A tyrosine on a helix, just past a loop bearing valine, phenylalanine and aspartate, marked this site on oligoribonuclease from Gammaproteobacteria. The binder was an antibody Fv, with heavy (HC) and light (LC) variable domains. All structures and binding outcomes described here were computed, not measured experimentally.

Target sequence: MSFHESNLIWLDLEMTGLEPKTDKILEIATIVTDCDLNILAEGPVIAIHQSDELLNGMDEWCVNQHGQSGLTERCRQSVFDEQYAIEQTIKFLEKWVPKGASPMCGNSIGQDRRFLNAYMPVLEDYFHYRNLDISTIKELARRWKPDVLKKVKKKGVHLALEDIHESIAELKVYRTEFFNL

Starting Fv: VH: EVQLQESGPSLVKPSQTLSLTCSVTGDSVTRNSWSWIRKFPGNKLEYMGYIFTSGDTYYHPSLKSRISITRDTSKNQYYLQLNSVTTEDTATYYCARNYSSYWGQGTSVTVSS VL: DIVLTQSPATLSVTPGDSVSLSCRASQSIENLLHWYQQKSHESPRLLIKYADELISGIPSRFSGSGSGTDFTLSINSVETEDFGMYFCQQGGSFARTFGGGTKLEIK

Predicted complex (target, then binder):
Amino acid sequence: MSFHESNLIWLDLEMTGLEPKTDKILEIATIVTDCDLNILAEGPVIAIHQSDELLNGMDEWCVNQHGQSGLTERCRQSVFDEQYAIEQTIKFLEKWVPKGASPMCGNSIGQDRRFLNAYMPVLEDYFHYRNLDISTIKELARRWKPDVLKKVKKKGVHLALEDIHESIAELKVYRTEFFNL
Amino acid sequence: EVQLQESGPSLVKPSQTLSLTCSVTGDSVTRNSWSWIRKFPGNKLEYMGYIFTSGDTYYHPSLKSRISITRDTSKNQYYLQLNSVTTEDTATYYCARNYSSYWGQGTSVTVSS
Amino acid sequence: DIVLTQSPATLSVTPGDSVSLSCRASQSIENLLHWYQQKSHESPRLLIKYADELISGIPSRFSGSGSGTDFTLSINSVETEDFGMYFCQQGGSFARTFGGGTKLEIK
Repeated sequence: MSFHESNLIWLDLEMTGLEPKTDKILEIATIVTDCDLNILAEGPVIAIHQSDELLNGMDEWCVNQHGQSGLTERCRQSVFDEQYAIEQTIKFLEKWVPKGASPMCGNSIGQDRRFLNAYMPVLEDYFHYRNLDISTIKELARRWKPDVLKKVKKKGVHLALEDIHESIAELKVYRTEFFNL
Repeated sequence: EVQLQESGPSLVKPSQTLSLTCSVTGDSVTRNSWSWIRKFPGNKLEYMGYIFTSGDTYYHPSLKSRISITRDTSKNQYYLQLNSVTTEDTATYYCARNYSSYWGQGTSVTVSS
Repeated sequence: DIVLTQSPATLSVTPGDSVSLSCRASQSIENLLHWYQQKSHESPRLLIKYADELISGIPSRFSGSGSGTDFTLSINSVETEDFGMYFCQQGGSFARTFGGGTKLEIK
């Protein structure tokens, strides 16, 4: 229910693409759960300002997806930069989890960690160096018990906060349907 | 502890380029955002621009055609270049870490023939 | 360009008085408003960031409030060390600007 070293930090980024060297972060969201996956708090959801040139220059999939979700316009109108996002996110996290205690939790979270390393290294340092990657479990389920994947429901809206809720729900499915506890 | 120190010329002639260095200790120029600010005679402050952790820069629109901010990670320094200076660029120049109390002590630059 | 208007330009007080300094933005800047103090021959010192977040090491007699366009820096029971210039500053990924300053001086 409160600040604890066993609490888990869930993170998702929305980006202009898959390559940290050339792509940029568009949105960041965080959620803190306890070790039993009960949500304790939702962190700030921050769209990061990007230029019209960058936003219009994304590949066709990103232009369509982020346009449909409204994320592109939120980024265009945002007054917030990456430093604001770092500071507000850490301000939230320090209420719930000691620095360095939680792995970085989410789907394909190694990709998000690559982007944090390039653009928000101070925030990356707030996590333990280990990941809790739900996609690793997904890959095992796909190979060993593929019927479990039918119970994972995703809307595919590609907004950071909603995607985190879906990752937590996915892990709950694996806890009951894939793991032998 | 984080410390910043400006260095460079105190006198520059009109039409030349002003070049300043900020030396950083106690932090890395690649792990935070770093800015240049100047204070004009009459106590007016201007935020000139900054460099992000990624290496990207933002420049005040009034300076955009003449300003450049760069860094050297091996020396842990970042730099200001201001081209085509006039007497209106006479000011005290500060380097600073964004969103913090970490500022250099300032360096006075006079633009005069 | 976002203009910050600080008022009053000069505030003369006796130590022990409580004061409020105003900063008004020409358009909404959310909470992206910071307060600095600058004493003679010193670099500016950050007091408050993001409108109301007191910087570590700054005395609790300082506080900030406001959002959108109207912001206030309050000093409860001014001490002799508090006299000097106070600037507000706005910005994020856009052009950052400073207000013209308020001089806090001894009466």

Numbering ran sequentially along each chain, and residues without an HC or LC prefix belong to the target. At the start, that tyrosine, Tyr84, lay against LC Leu32 and LC Tyr50. Glu87 and Lys91 on the same helix formed salt bridges with LC Lys49 and LC Glu53, respectively, while LC Phe94 rested on the loop residues His49, Ser78 and Val79. Each mutant was built from and compared with the best design so far, called the working design.

The first mutant combined LC E53W in CDR-L2 with LC A95L in CDR-L3. The glutamate had paired with Lys91, and the alanine had no lasting target contact. This mutant was expected to be a stronger binder and became the working design. LC Trp53 lay across Glu87, Gln88 and Lys91, while LC Leu95 stayed off the target. Elsewhere, HC Ser54 met Gln50 and HC Tyr58 hydrogen-bonded to His49. A broad ring covering long helical side chains may have outweighed the lost salt bridge, although the changes were not tested separately.

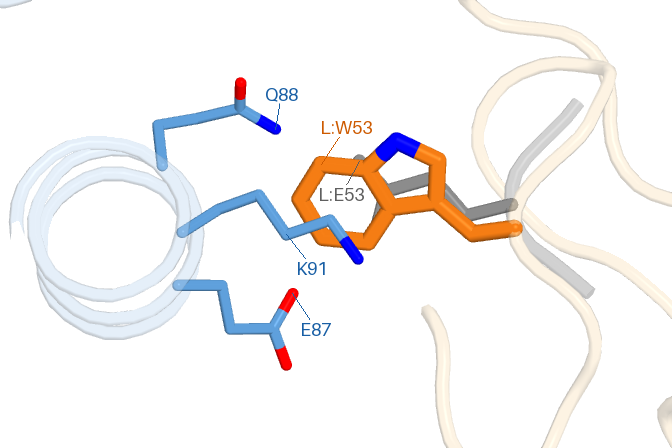
LC E53W beside Glu87, Gln88 and Lys91, with the old side chain gray, the new one orange and target residues blue. Each close-up shows one of several predicted models, with close polar atoms joined by dashes; the text follows the consensus of the predictions, so the two can differ.

HC N32T in CDR-H1 was paired with LC L32D in CDR-L1. The asparagine had grazed Asp81 and Gln83, and the leucine had packed against Phe80. A much weaker binder was expected. HC Thr32 kept the same faint contacts, whereas LC Asp32 only brushed Phe80 and Tyr84, and HC Phe52 lost its packing on Asp81. Placing a carboxylate against aromatic rings was a plausible cost, though the threonine could have contributed.

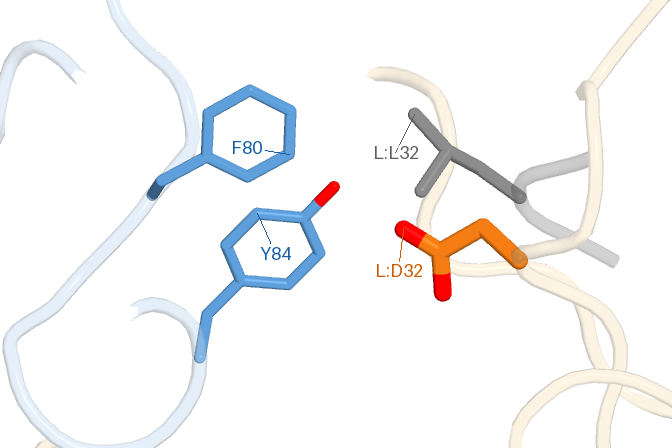
LC L32D with Phe80 and Tyr84.

LC Y50V and LC R96L replaced a CDR-L2 tyrosine that packed on Tyr84 and hydrogen-bonded to Glu87, and a CDR-L3 arginine that just reached Val79. The pair was expected to make a far weaker binder, and no reliable complex emerged. Valine lacked both the ring and the hydroxyl, but the loss of the arginine might also have mattered.

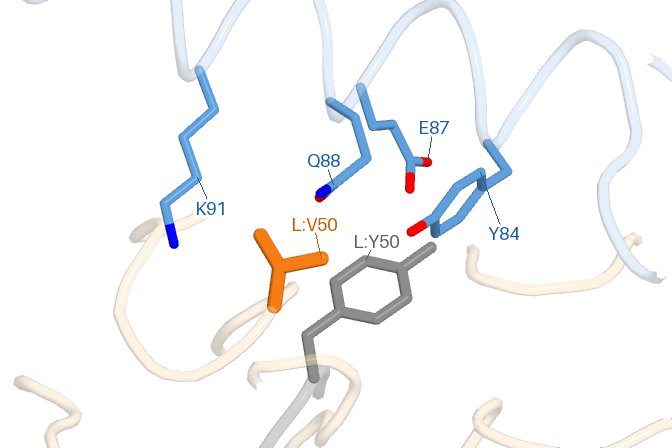
LC Y50V near Tyr84, Glu87, Gln88 and Lys91.

Another mutant joined HC Y99H in CDR-H3 to LC W53T. The tyrosine had only skimmed Glu87, while the tryptophan had covered Glu87, Gln88 and Lys91. This was expected to be a much weaker binder, and its placement on the target was uncertain. Threonine probably could not span the helix as tryptophan had, but the histidine's share remained unknown.

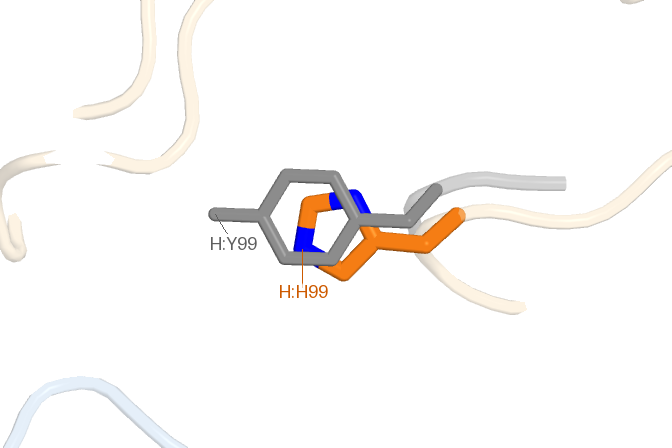
HC Y99H, with no target residue close enough to be drawn.

LC W53E took that same tryptophan back to glutamate, while LC F94K replaced the CDR-L3 ring lying on His49, Gln77, Ser78 and Val79. The expected result was a far weaker binder. LC Glu53 regained its salt bridge to Lys91 but left Glu87 and Gln88. LC Lys94 hydrogen-bonded to the Arg76 backbone and packed on Gln77 and Val79. The new polar bonds apparently did not make up for the missing aromatic surfaces.

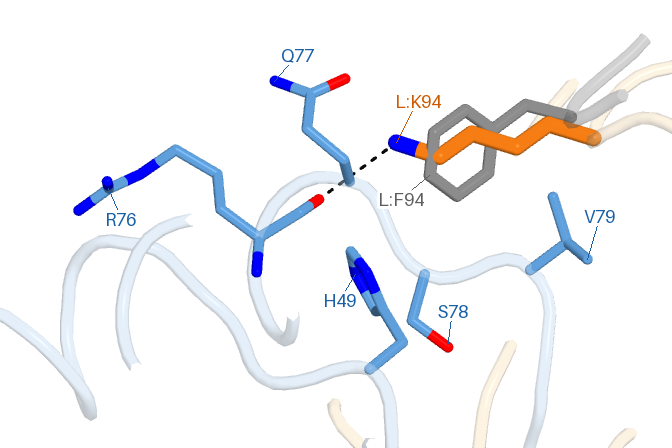
LC F94K among His49, Arg76, Gln77, Ser78 and Val79.

LC W53N, made alone, exchanged the ring over Glu87, Gln88 and Lys91 for a short amide. The mutant was expected to be a much weaker binder, with no dependable pose. This isolated the position: asparagine offered neither tryptophan's breadth nor glutamate's charge, and presumably had little hold on the helix.

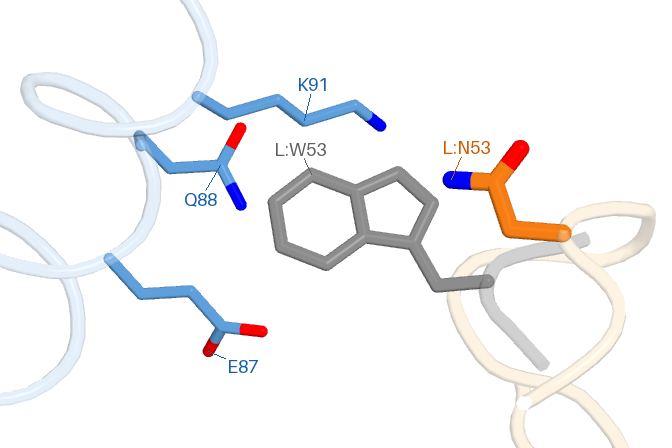
LC W53N near Glu87, Gln88 and Lys91.

LC Y50Q altered only the tyrosine that contacted Tyr84 and Glu87. A far weaker binder was expected, and the Fv could not be placed with confidence. Glutamine can donate a hydrogen bond, so this result suggested that the tyrosine's ring and reach mattered, in keeping with the valine mutant.

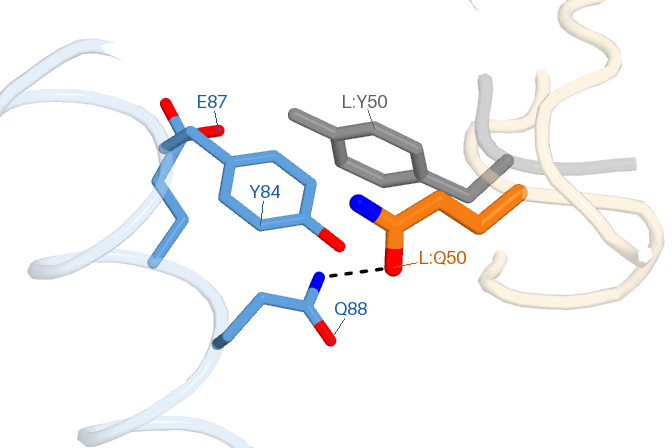
LC Y50Q near Tyr84, Glu87 and Gln88.

HC F52Y added a hydroxyl to the CDR-H2 ring that sat against His49, Val79, Phe80 and Asp81. It was expected to be about as strong a binder as the working design, which was retained. The pose moved, and HC Tyr52 hydrogen-bonded to and packed on Asp81 alone. HC Arg31 gained a salt bridge to Asp125, while HC Ser33 lost its bond to Asp81 and HC Thr53 its bond to Glu82. Gains and losses seemed to cancel.

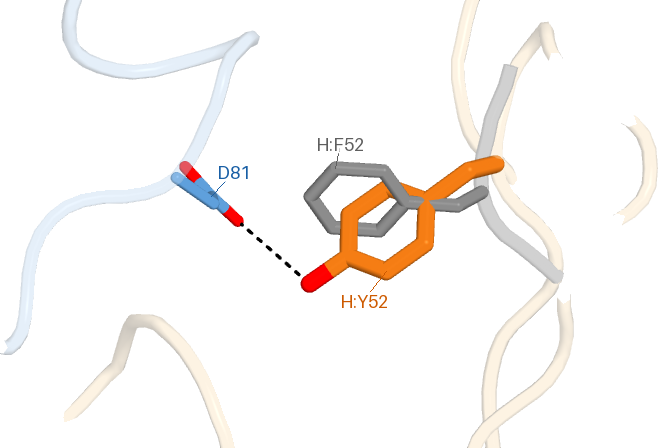
HC F52Y with Asp81, the old binder laid onto the new pose.

HC N32Y enlarged the asparagine that lay at the fringe of Asp81 and Gln83. With this change the Fv was expected to be a stronger binder, and it became the working design. HC Tyr32 packed on Gln83, so the longer, flat side chain probably filled space that asparagine had left open.

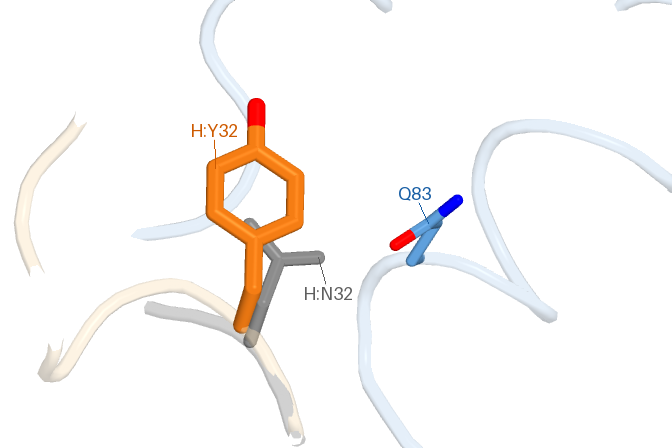
HC N32Y beside Gln83.

HC R31S shortened a CDR-H1 arginine that leaned on Pro121. The mutant was expected to be neither a stronger nor a weaker binder and was not adopted. The serine had no persistent target contact, and HC Phe52 lost its packing on Asp81. The arginine apparently contributed little.

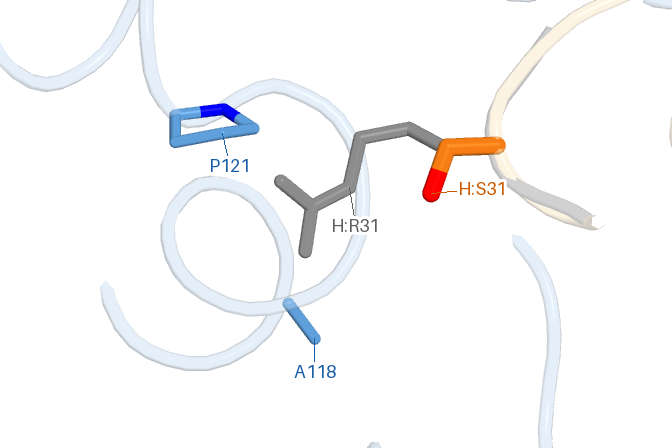
HC R31S near Ala118 and Pro121.

LC N31H changed a CDR-L1 asparagine that had no regular partner on the target. A stronger binder was expected, and this mutant took over as the working design. LC His31 hydrogen-bonded to Tyr84. The imidazole likely reached the tyrosine hydroxyl where the shorter amide could not.

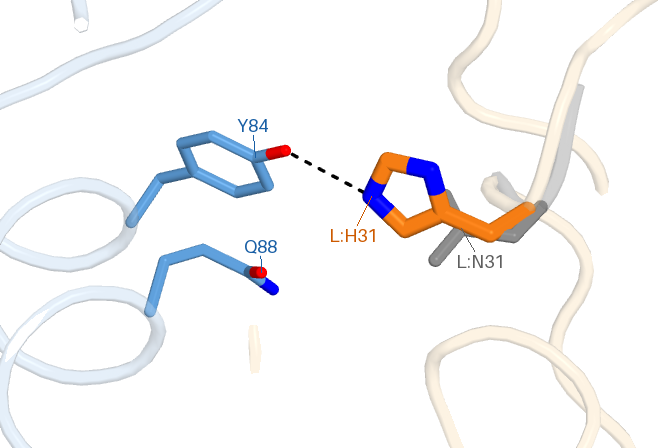
LC N31H with Tyr84 and Gln88.

LC F94M put a flexible side chain in place of the ring on His49, Gln77, Ser78 and Val79. The resulting Fv was expected to be a much weaker binder. In a displaced pose, methionine kept only His49 and Val79, and HC Phe52 lost both of them. New heavy-chain contacts with Tyr119, Val122 and Asp125 did not compensate. The rigid ring may have helped seat both chains on the loops.

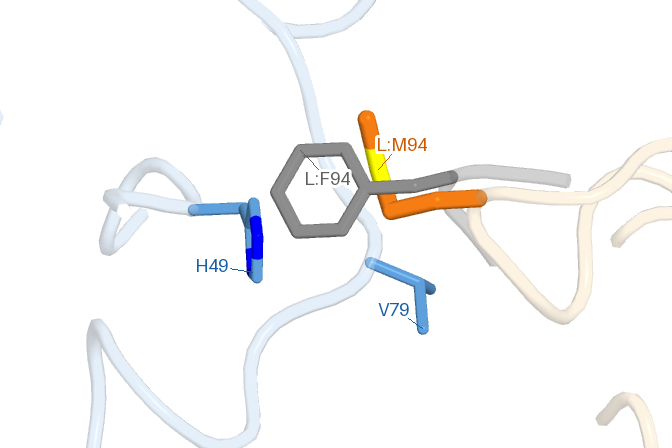
LC F94M with His49 and Val79, the old binder laid onto the new pose.

HC F52S removed the ring then touching His49, Val79 and Asp81. This mutant was expected to be a weaker binder. Serine made no sustained contact, and the heavy chain shifted toward Tyr119, Val122 and Asp125, giving up hydrogen bonds to Asp81 and His49. Since tyrosine had been tolerated, the position seemed to need bulk, perhaps aromatic bulk.

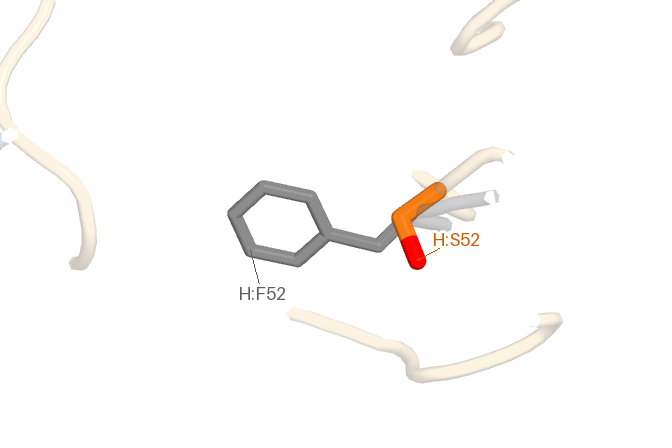
HC F52S, with the old binder laid onto the new pose and no target residue close enough to be drawn.

LC K49N replaced the framework lysine that formed a salt bridge with Glu87. Expected to be a far weaker binder, the mutant was set aside. The asparagine scarcely reached Glu87, and HC Ser54 lost Gln50. Both the length and the positive charge of lysine probably served this acidic spot.

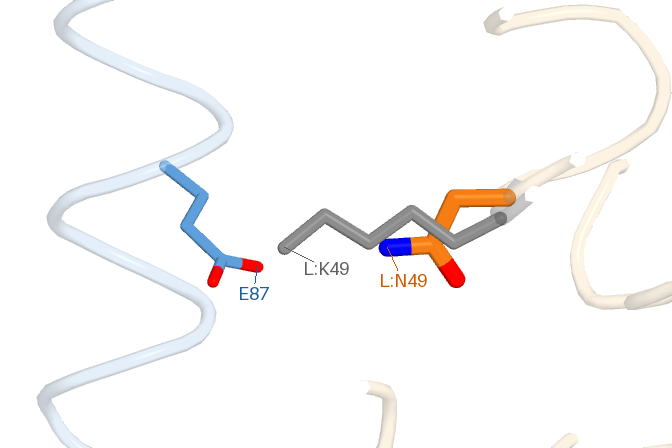
LC K49N near Glu87.

HC Y58T trimmed a CDR-H2 tyrosine that by then made only glancing contact with His49. An about equally strong binder was expected, and the working design stood. Threonine had no stable contact, and HC Tyr99 lost its packing on Gln83. A ring so lightly engaged seemed dispensable.

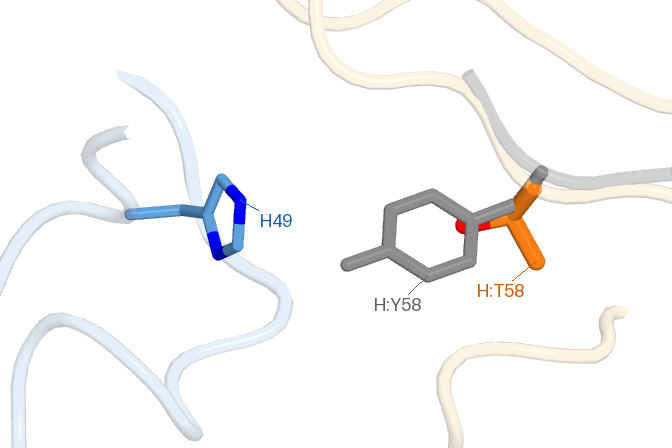
HC Y58T near His49.

LC F94L substituted a branched aliphatic group for the ring against His49, Gln77, Ser78 and Val79. It was expected to be a much weaker binder. Leucine retained only Val79, while HC Phe52 lost Val79 and HC Asp56 lost its packing on His49. As with methionine, hydrophobicity alone appeared insufficient without the broad, flat face.

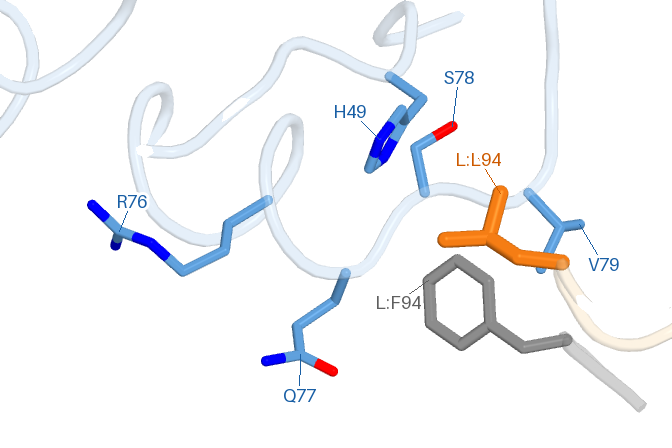
LC F94L among His49, Arg76, Gln77, Ser78 and Val79.

The best design overall carried HC N32Y with LC N31H, LC E53W and LC A95L. It was expected to be a far stronger binder than the starting Fv, and its interface was predicted with confidence.

Final Fv: VH: EVQLQESGPSLVKPSQTLSLTCSVTGDSVTRYSWSWIRKFPGNKLEYMGYIFTSGDTYYHPSLKSRISITRDTSKNQYYLQLNSVTTEDTATYYCARNYSSYWGQGTSVTVSS VL: DIVLTQSPATLSVTPGDSVSLSCRASQSIEHLLHWYQQKSHESPRLLIKYADWLISGIPSRFSGSGSGTDFTLSINSVETEDFGMYFCQQGGSFLRTFGGGTKLEIK

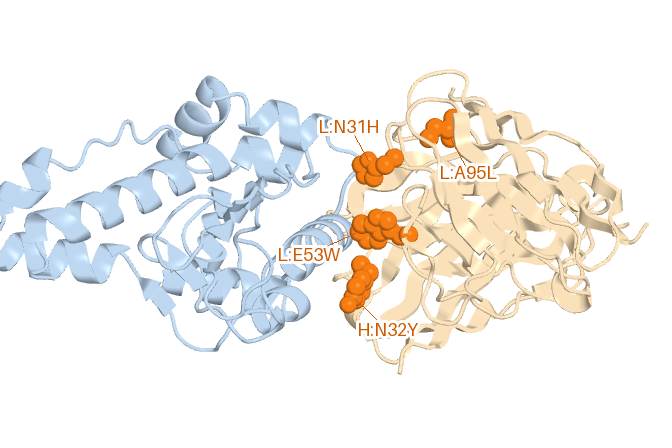
The final complex, with the target pale blue, the binder pale orange and side chains that differ from the start as orange spheres.

The predictions favored broad aromatic side chains over this largely polar site. On the helix, they favored LC Trp53 across Glu87, Gln88 and Lys91, LC Tyr50 against Tyr84 and Glu87, and the long cation of LC Lys49 paired with Glu87. LC His31 supplied a hydrogen bond to Tyr84, and HC Tyr32 a ring against Gln83. On the loops around His49 and Val79, phenylalanine was preferred at LC position 94, and either phenylalanine or tyrosine at HC position 52. Nonpolar LC Leu32 appeared to suit Phe80 and Tyr84, though it was never changed alone, and the same caution applied to the loop contacts of HC Tyr99 and LC Arg96. HC positions 31 and 58 tolerated smaller residues. The calculations argued against replacing the central rings with small polar or aliphatic side chains, neutralizing the partner of Glu87, or giving up ring packing on the loops for contacts near Tyr119 and Asp125.